Side-chain swaps in a minibinder against a Thalassoglobus anti-sigma factor antagonist

The surface this binder covered was a mostly helical patch on an anti-sigma factor antagonist from Thalassoglobus. It mixed nonpolar side chains with small serines and a glycine, and had a pair of arginines at one end. The binder was 65 residues long, with two helices joined by a loop.

Target sequence: MTLNRSNFFDWKQDGKIHVVTLRVEMLTDEENLEQFDQELASIVESAMPCHMVCDLSSVRYVSSSAIGKFISLHRKMMRTNGQLILCGLQSAVKDILATSHLLKYFHVTDDASQAIKKLK

Starting binder sequence: MDEKEFKAEIARLRRRIARGQKRLEKMNDNPGSDEEWDKILEIYLRALDLYMKIKEELEKEEKRR

The two are predicted to dock like this:
Amino acid sequence: MTLNRSNFFDWKQDGKIHVVTLRVEMLTDEENLEQFDQELASIVESAMPCHMVCDLSSVRYVSSSAIGKFISLHRKMMRTNGQLILCGLQSAVKDILATSHLLKYFHVTDDASQAIKKLK
Amino acid sequence: MDEKEFKAEIARLRRRIARGQKRLEKMNDNPGSDEEWDKILEIYLRALDLYMKIKEELEKEEKRR
């Protein structure tokens, strides 16, 4: 029986790579952002060292708070000798990251397959 | 606030955002304390949040009929 523990994403492990595929269209305070953040942190803490791919292909918008959660996750992954890769960025989200000067700050690929390839 | 003041505020916020990102990136290479990181991140995100809100307000003003 497959355990599904999140309303925010599907989670799948490929060796030391954790692929998190979001199922929400909006990452804002109205979408229980703190619970989302706690669930991701739990995966990282239980599996260190690990790599994480966050597939944002369903996400149309992120708030400044959501961006902050990804910045913190990026730092946590780096400090534990892992990598965070974001993928599937829709144009609106990509534009937000560009104007935030974060598009080059994060590791970004077109899709999860490309991200997994880079991590292996 | 008139249009000229809005544009000046946006420019100021973009500079603060750029400075904040550089500081965050620098700390990736030379980790400081978690307290210093949290402070830098808070300043960056506050500027970013305000910038996004002002841009949203300007877009609403341009669409008002």
């Amino acid at each position: 029986m497959t355990l599904n523990r999140s309303n925010f994403f599907d989670w799948k492990q490929d060796g030391k790579i954790h692929v998190v595929t979001l199922r929400v269209e909006m990452l804002t305070d109205e979408e229980n952002l703190e619970q989302f953040d706690q669930e991701l942190a739990s995966i990282v803490e239980s599996a260190m060292p690990c790599h994480m791919v966050c597939d944002l292909s369903s996400v149309r918008y992120v708030s400044s708070s959501a961006i902050g959660k990804f910045i913190s996750l990026h730092r946590k992954m780096m400090r534990t000798n892992g990598q965070l890769i974001l993928c599937g960025l829709q144009s609106a989200v990509k534009d937000i990251l560009a104007t935030s000067h974060l598009l080059k700050y994060f590791h970004v690929t077109d899709d999860a397959s490309q991200a997994i390839k880079k991590l292996k | 606030m008139d249009e000229k003041e809005f544009k000046a505020e946006i420019a100021r916020l973009r500079r603060r955002i750029a400075r904040g990102q550089k500081r965050l990136e620098k700390m990736n290479d030379n980790p400081g304390s978690d307290e210093e990181w949290d402070k830098i991140l808070e300043i960056y995100l506050r500027a970013l949040d305000l910038y996004m809100k002002i841009k949203e307000e300007l877009e609403k003003e341009e669409k008002r009929r």

Every structure and binding outcome here came from computation, not measurement. Each mutant was made from, and compared with, the best design so far, which I'll call the template.

In the Leu48 to His mutant, predicted recognition of the target was far poorer than in the template. Leu48, on the binder's second helix, had rested against the target's Ser64, Ile67 and Ser100. With histidine there, the binder could not be placed reliably, so there were no new contacts to read. The likely problem was a flat, polar ring in a spot suited to an aliphatic side chain.

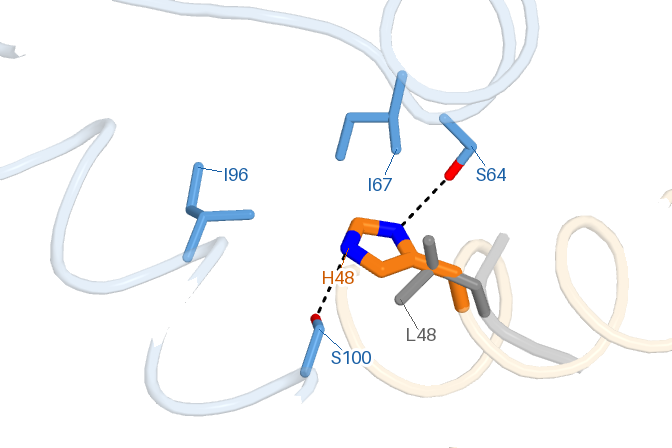
Leu48 to His near the target's Ser64, Ile67, Ile96 and Ser100, with the old side chain gray, the new one orange and target residues blue. Each close-up shows one of several predicted models, with close polar atoms joined by dashes; only those that persist from model to model count as bonds in the text.

After Tyr51 to Asn, also on the second helix, predicted affinity held. The tyrosine had only grazed the target's Thr99, and the asparagine made no lasting contact, so there was apparently little to lose. The template stayed as it was.

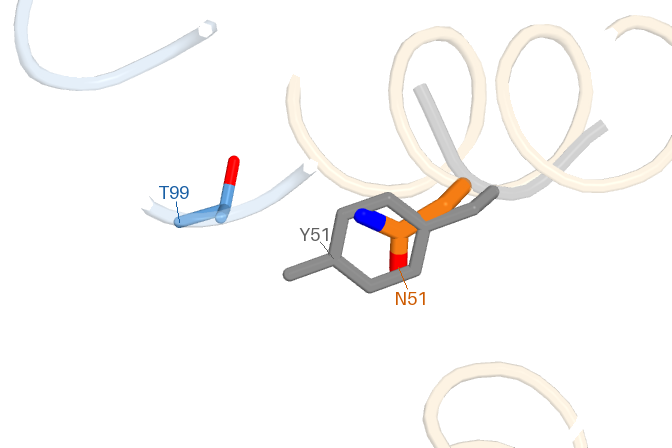
Tyr51 to Asn beside the target's Thr99.

What Arg14 to Lys, Tyr44 to His and Leu48 to Arg did together was sharply reduce predicted binding. Arg14, on the first helix, had just brushed the target's Thr99 and His101. Tyr44, on the second, had lain against the target's Ile71 and Leu102 and hydrogen bonded to the Ser100 backbone. The mutant gave no trustworthy bound structure. A charge in place of Leu48 was a reasonable suspect, given the histidine result, but the three swaps could not be separated.

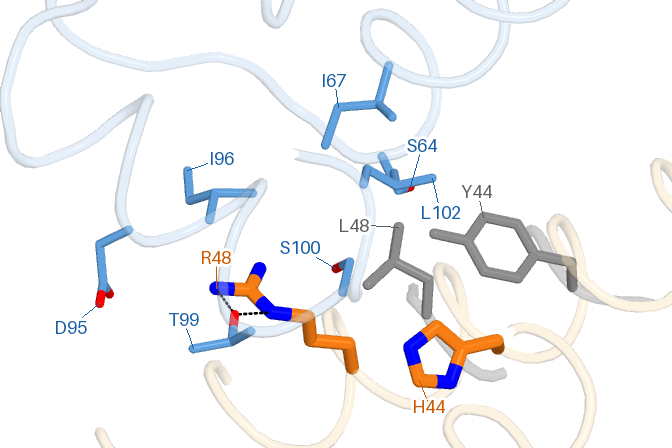
Leu48 to Arg and Tyr44 to His, with target residues including Ser64, Ile67, Ile96, Ser100 and Leu102.

Applied to this binder, Trp37 to Phe was predicted to be beneficial for binding. Early in the second helix, the tryptophan had leaned on the target's Ile71 and Arg75, and phenylalanine kept both while adding Ser72. The backbone of the binder's Gly32 also gained a hydrogen bond to Arg75, although binder Ala18 lost touch with target His101 and binder Asn28 lost its hydrogen bond to target Tyr105. The smaller ring may have let this end settle more comfortably. This mutant became the template.

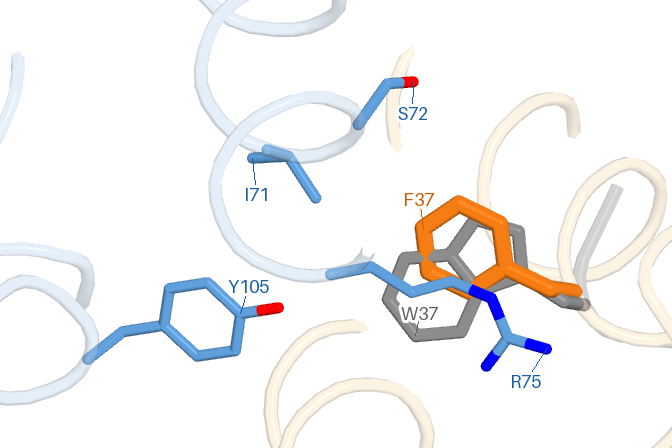
Trp37 to Phe among the target's Ile71, Ser72, Arg75 and Tyr105.

Phe37 to Asp rendered the binder far less potent in the prediction. The aspartate formed a salt bridge with the target's Arg75, but gave up the ring's packing against Ile71, Ser72 and Arg75. The binder's Asp34 and Gly32 lost their own bonds to that arginine, and its Leu24 came off Ile71. New packing by binder Met27 and Asn28 evidently did not compensate. My reading is that an exposed ion pair was a poor trade for covering nonpolar surface. Phe37 stayed.

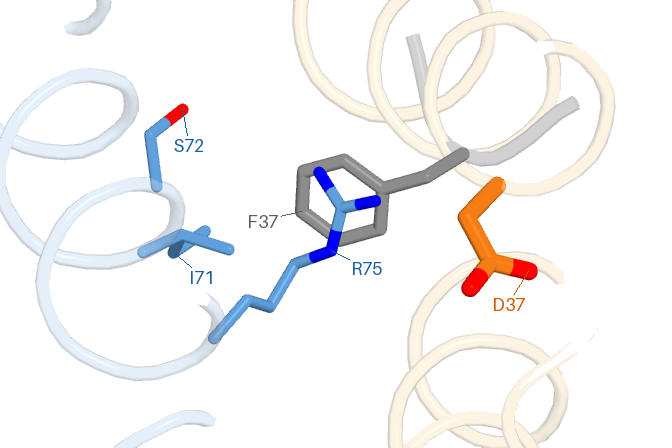
Phe37 to Asp with the target's Ile71, Ser72 and Arg75.

Leu41 to Lys, compared with the template, was predicted to preserve affinity. One helical turn along from Phe37, the leucine had touched the target's Ile71. Lysine kept that contact, added Gly68 and hydrogen bonded to Ser72. Its hydrocarbon stem could presumably stand in for leucine while its charged tip found a polar partner. With no clear gain, the swap was not kept.

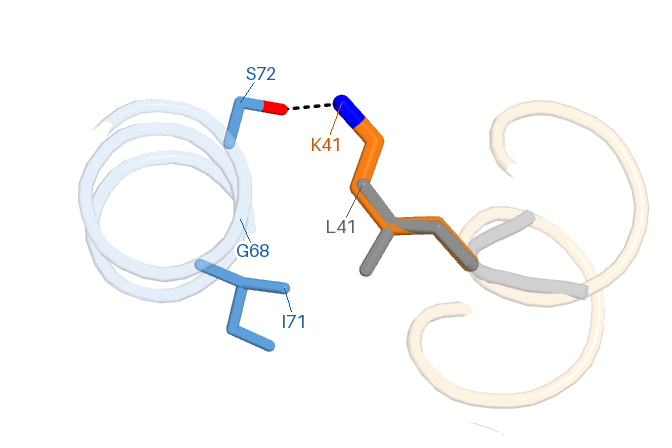
Leu41 to Lys next to the target's Gly68, Ile71 and Ser72.

In the mutant combining Ile17 to Met, Glu25 to Ser and Leu45 to Met, predicted recognition improved over the template. On the first helix, Met17 sat against the target's Ser100 as isoleucine had, and Ser25 skimmed Lys104 and Tyr105 where glutamate had skimmed only Tyr105. On the second, Met45 extended the leucine's contact with target Gly68 to include Ser64.

The binder's Arg14 also engaged, lying against target Thr99 and hydrogen bonding to its backbone, while its own backbone bonded to His101. Meanwhile, binder Leu24, Phe37 and Leu48 lost contact with target Ile71, Ser72 and Ser100, respectively. Flexible methionines may have fitted these small target residues better, but no single swap could be credited. All three went into the template.

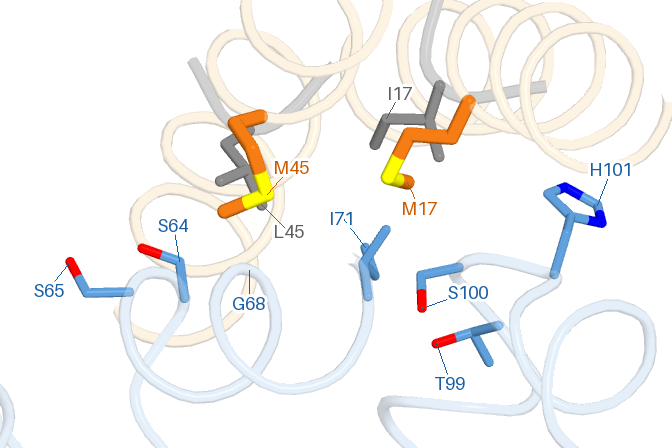
Leu45 to Met and Ile17 to Met, with target residues including Ser64, Gly68, Ile71, Thr99, Ser100 and His101.

As a result of Gly32 to Leu, in the binder's loop, predicted affinity decreased. In this template the glycine backbone had hydrogen bonded to both Arg75 and Arg79 of the target. With leucine only the Arg75 bond survived, and binder Asn28 slipped off target Met78. Glycine allows backbone angles that other residues resist, and the loop may have relied on them. The glycine was retained.

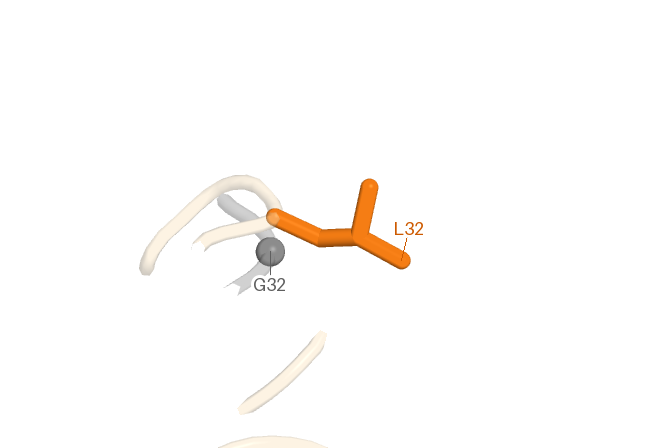
Gly32 to Leu, with no target residue close enough to be drawn.

What Gln21 to Tyr, Asn28 to Thr and Tyr44 to Leu did, taken together, was greatly weaken modelled binding. On the first helix, Gln21 had nestled against the target's His101, whereas tyrosine only brushed His101 and Tyr105. Thr28 kept the asparagine's contact with target Met78 and its hydrogen bond to Tyr105, but not its packing on Arg75 and Tyr105. Binder Met27 also lost a backbone bond to Arg75. Leu44 made no consistent contact, forfeiting everything the tyrosine had done at Ile71, Leu102 and Ser100. That looked like the costliest loss, though it was not tested alone. None of the three was kept.

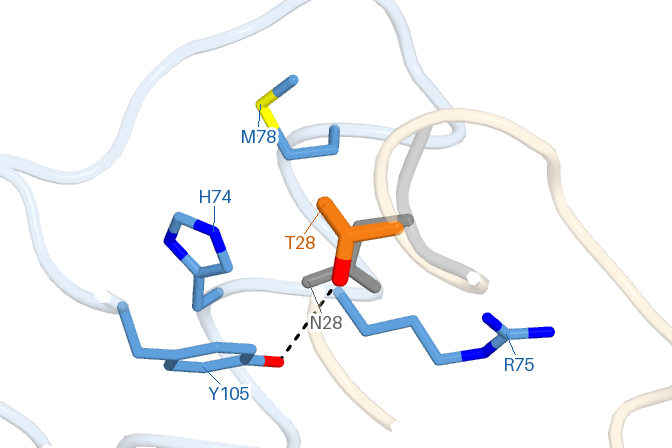
Asn28 to Thr near the target's His74, Arg75, Met78 and Tyr105.

Applied to the current template, Leu41 to Lys was predicted to be neutral for binding. As before, lysine kept the contact with the target's Ile71, reached Gly68 and bonded to Ser72, this time also bonding to the Gly68 backbone. The extra bonds may only have repaid the cost of taking a charged group partly out of water. Leu41 remained.

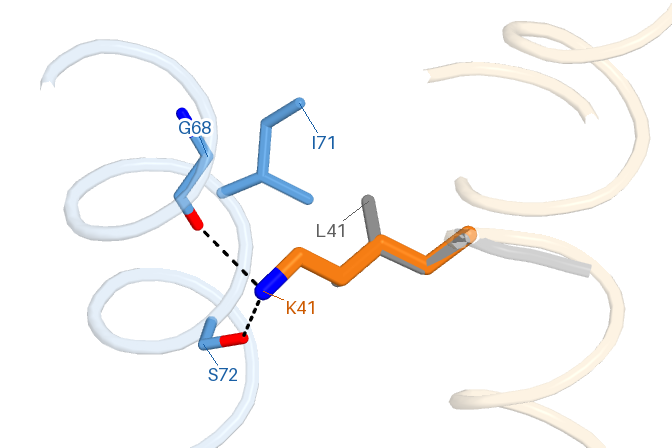
Leu41 to Lys alongside the target's Gly68, Ile71 and Ser72.

Arg46 to Gly left the binder neither more nor less potent in the model. Neither residue at this second-helix position engaged the target, which probably explained the result. Glycine does tend to destabilize helices, and the swap was not carried forward.

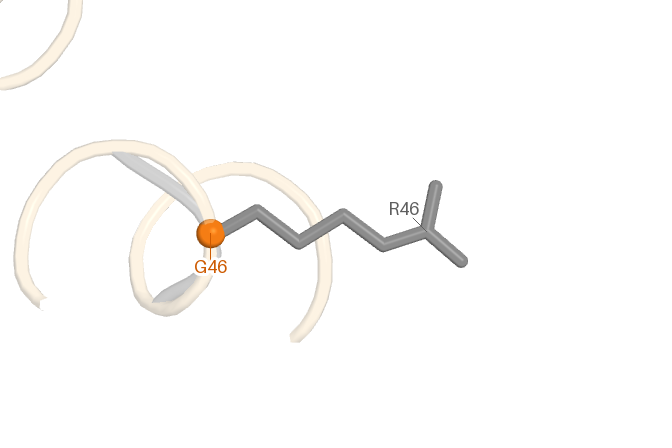
Arg46 to Gly, with no target residue near enough to be drawn.

Ala18 to Gly, on the first helix, was predicted to preserve the template's affinity. The alanine had touched the target's His101, and glycine only just reached it. That methyl group seemed to contribute little, and the template was unchanged.

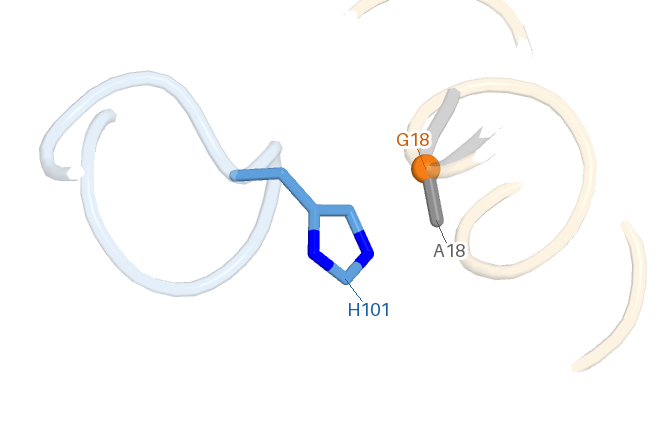
Ala18 to Gly beside the target's His101.

In the Glu56 to Asp mutant, predicted recognition equalled that of the template. Glu56, toward the far end of the second helix, had hydrogen bonded to the target's Tyr61. The shorter aspartate lost that bond at no apparent cost, and was not adopted.

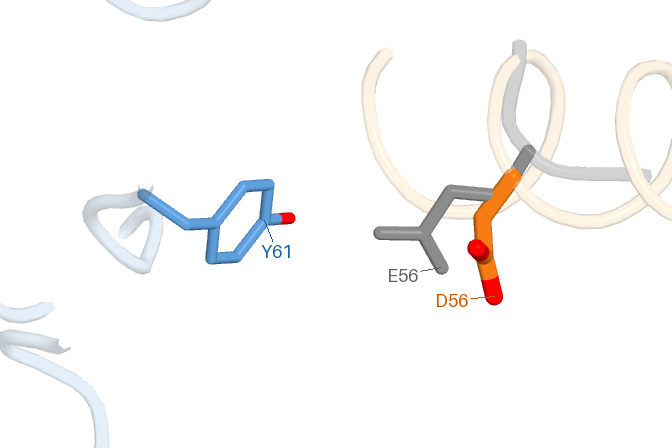
Glu56 to Asp near the target's Tyr61.

With Glu56 to Leu, computed affinity held. This removed the charge as well as the bond to the target's Tyr61, and leucine found no stable contact. Both results suggested a peripheral bond that water could easily replace. Glu56 stayed.

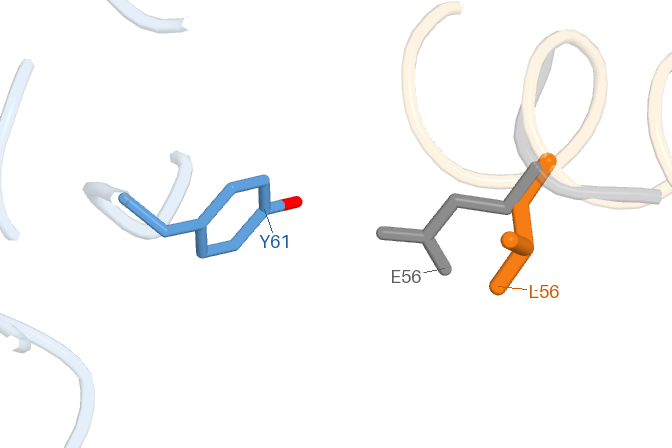
Glu56 to Leu near the target's Tyr61.

What Asp49 to Thr did, basically, was leave predicted binding as it was. Both side chains hydrogen bonded from the second helix to the target's Ser64, so a hydroxyl apparently served as well as a carboxylate. The template kept its aspartate.

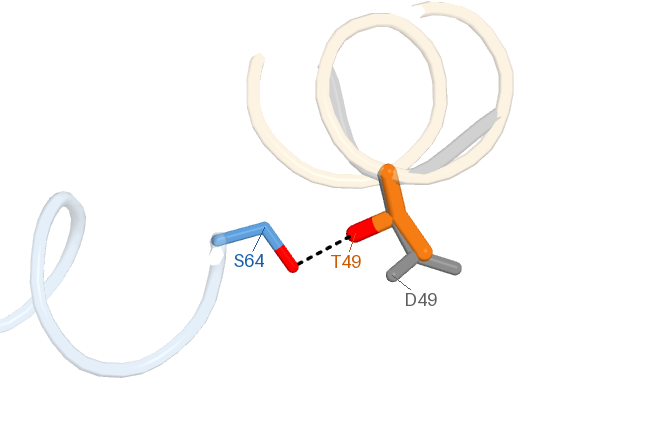
Asp49 to Thr next to the target's Ser64.

Applied on its own, Asn28 to Thr was predicted to be neutral. Threonine reproduced the asparagine's packing against the target's Arg75, Met78 and Tyr105, along with the Tyr105 hydrogen bond, and binder Leu24 regained Ile71. This pointed to position 21, position 44 or the combination as the trouble in the earlier triple mutant containing Thr28. The swap was not kept.

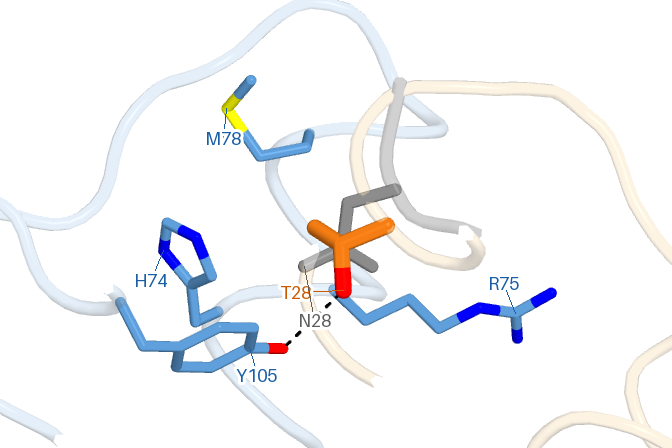
Asn28 to Thr with the target's His74, Arg75, Met78 and Tyr105.

The best design overall carried Ile17 to Met, Glu25 to Ser, Trp37 to Phe and Leu45 to Met. It had a confidently modelled interface and was predicted to bind far better than the starting binder.

Final sequence: MDEKEFKAEIARLRRRMARGQKRLSKMNDNPGSDEEFDKILEIYMRALDLYMKIKEELEKEEKRR

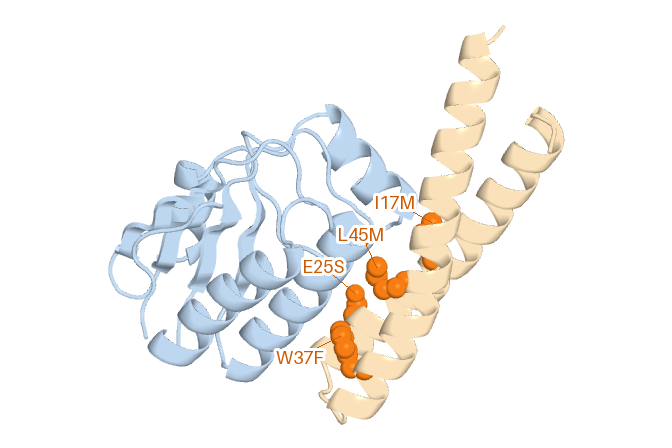
The whole final complex, with the target pale blue, the binder pale orange and the side chains that differ from the start as orange spheres.

For this target, the predictions favored a largely nonpolar face on the binder's second helix: phenylalanine at 37 over the target's Ile71 and Arg75, and leucine at 48 against Ser64 and Ile67. Tyrosine at 44, combining packing with a bond to the target's backbone, looked worth keeping, though it was only ever changed alongside other swaps. Methionines at 17 and 45 and serine at 25 were favored as a set. In the loop, the predictions preferred glycine at 32, which joined binder Asp34 in holding the target's Arg75 and Arg79.

Binder positions 28 and 49 accepted either of the small hydrogen-bonding residues tried, 41 took leucine or lysine, and 18, 46, 51 and 56 tolerated their swaps. The predictions argued against histidine and probably arginine at 48, leucine at 32, and trading the ring at 37 for an acid, even one that formed a salt bridge.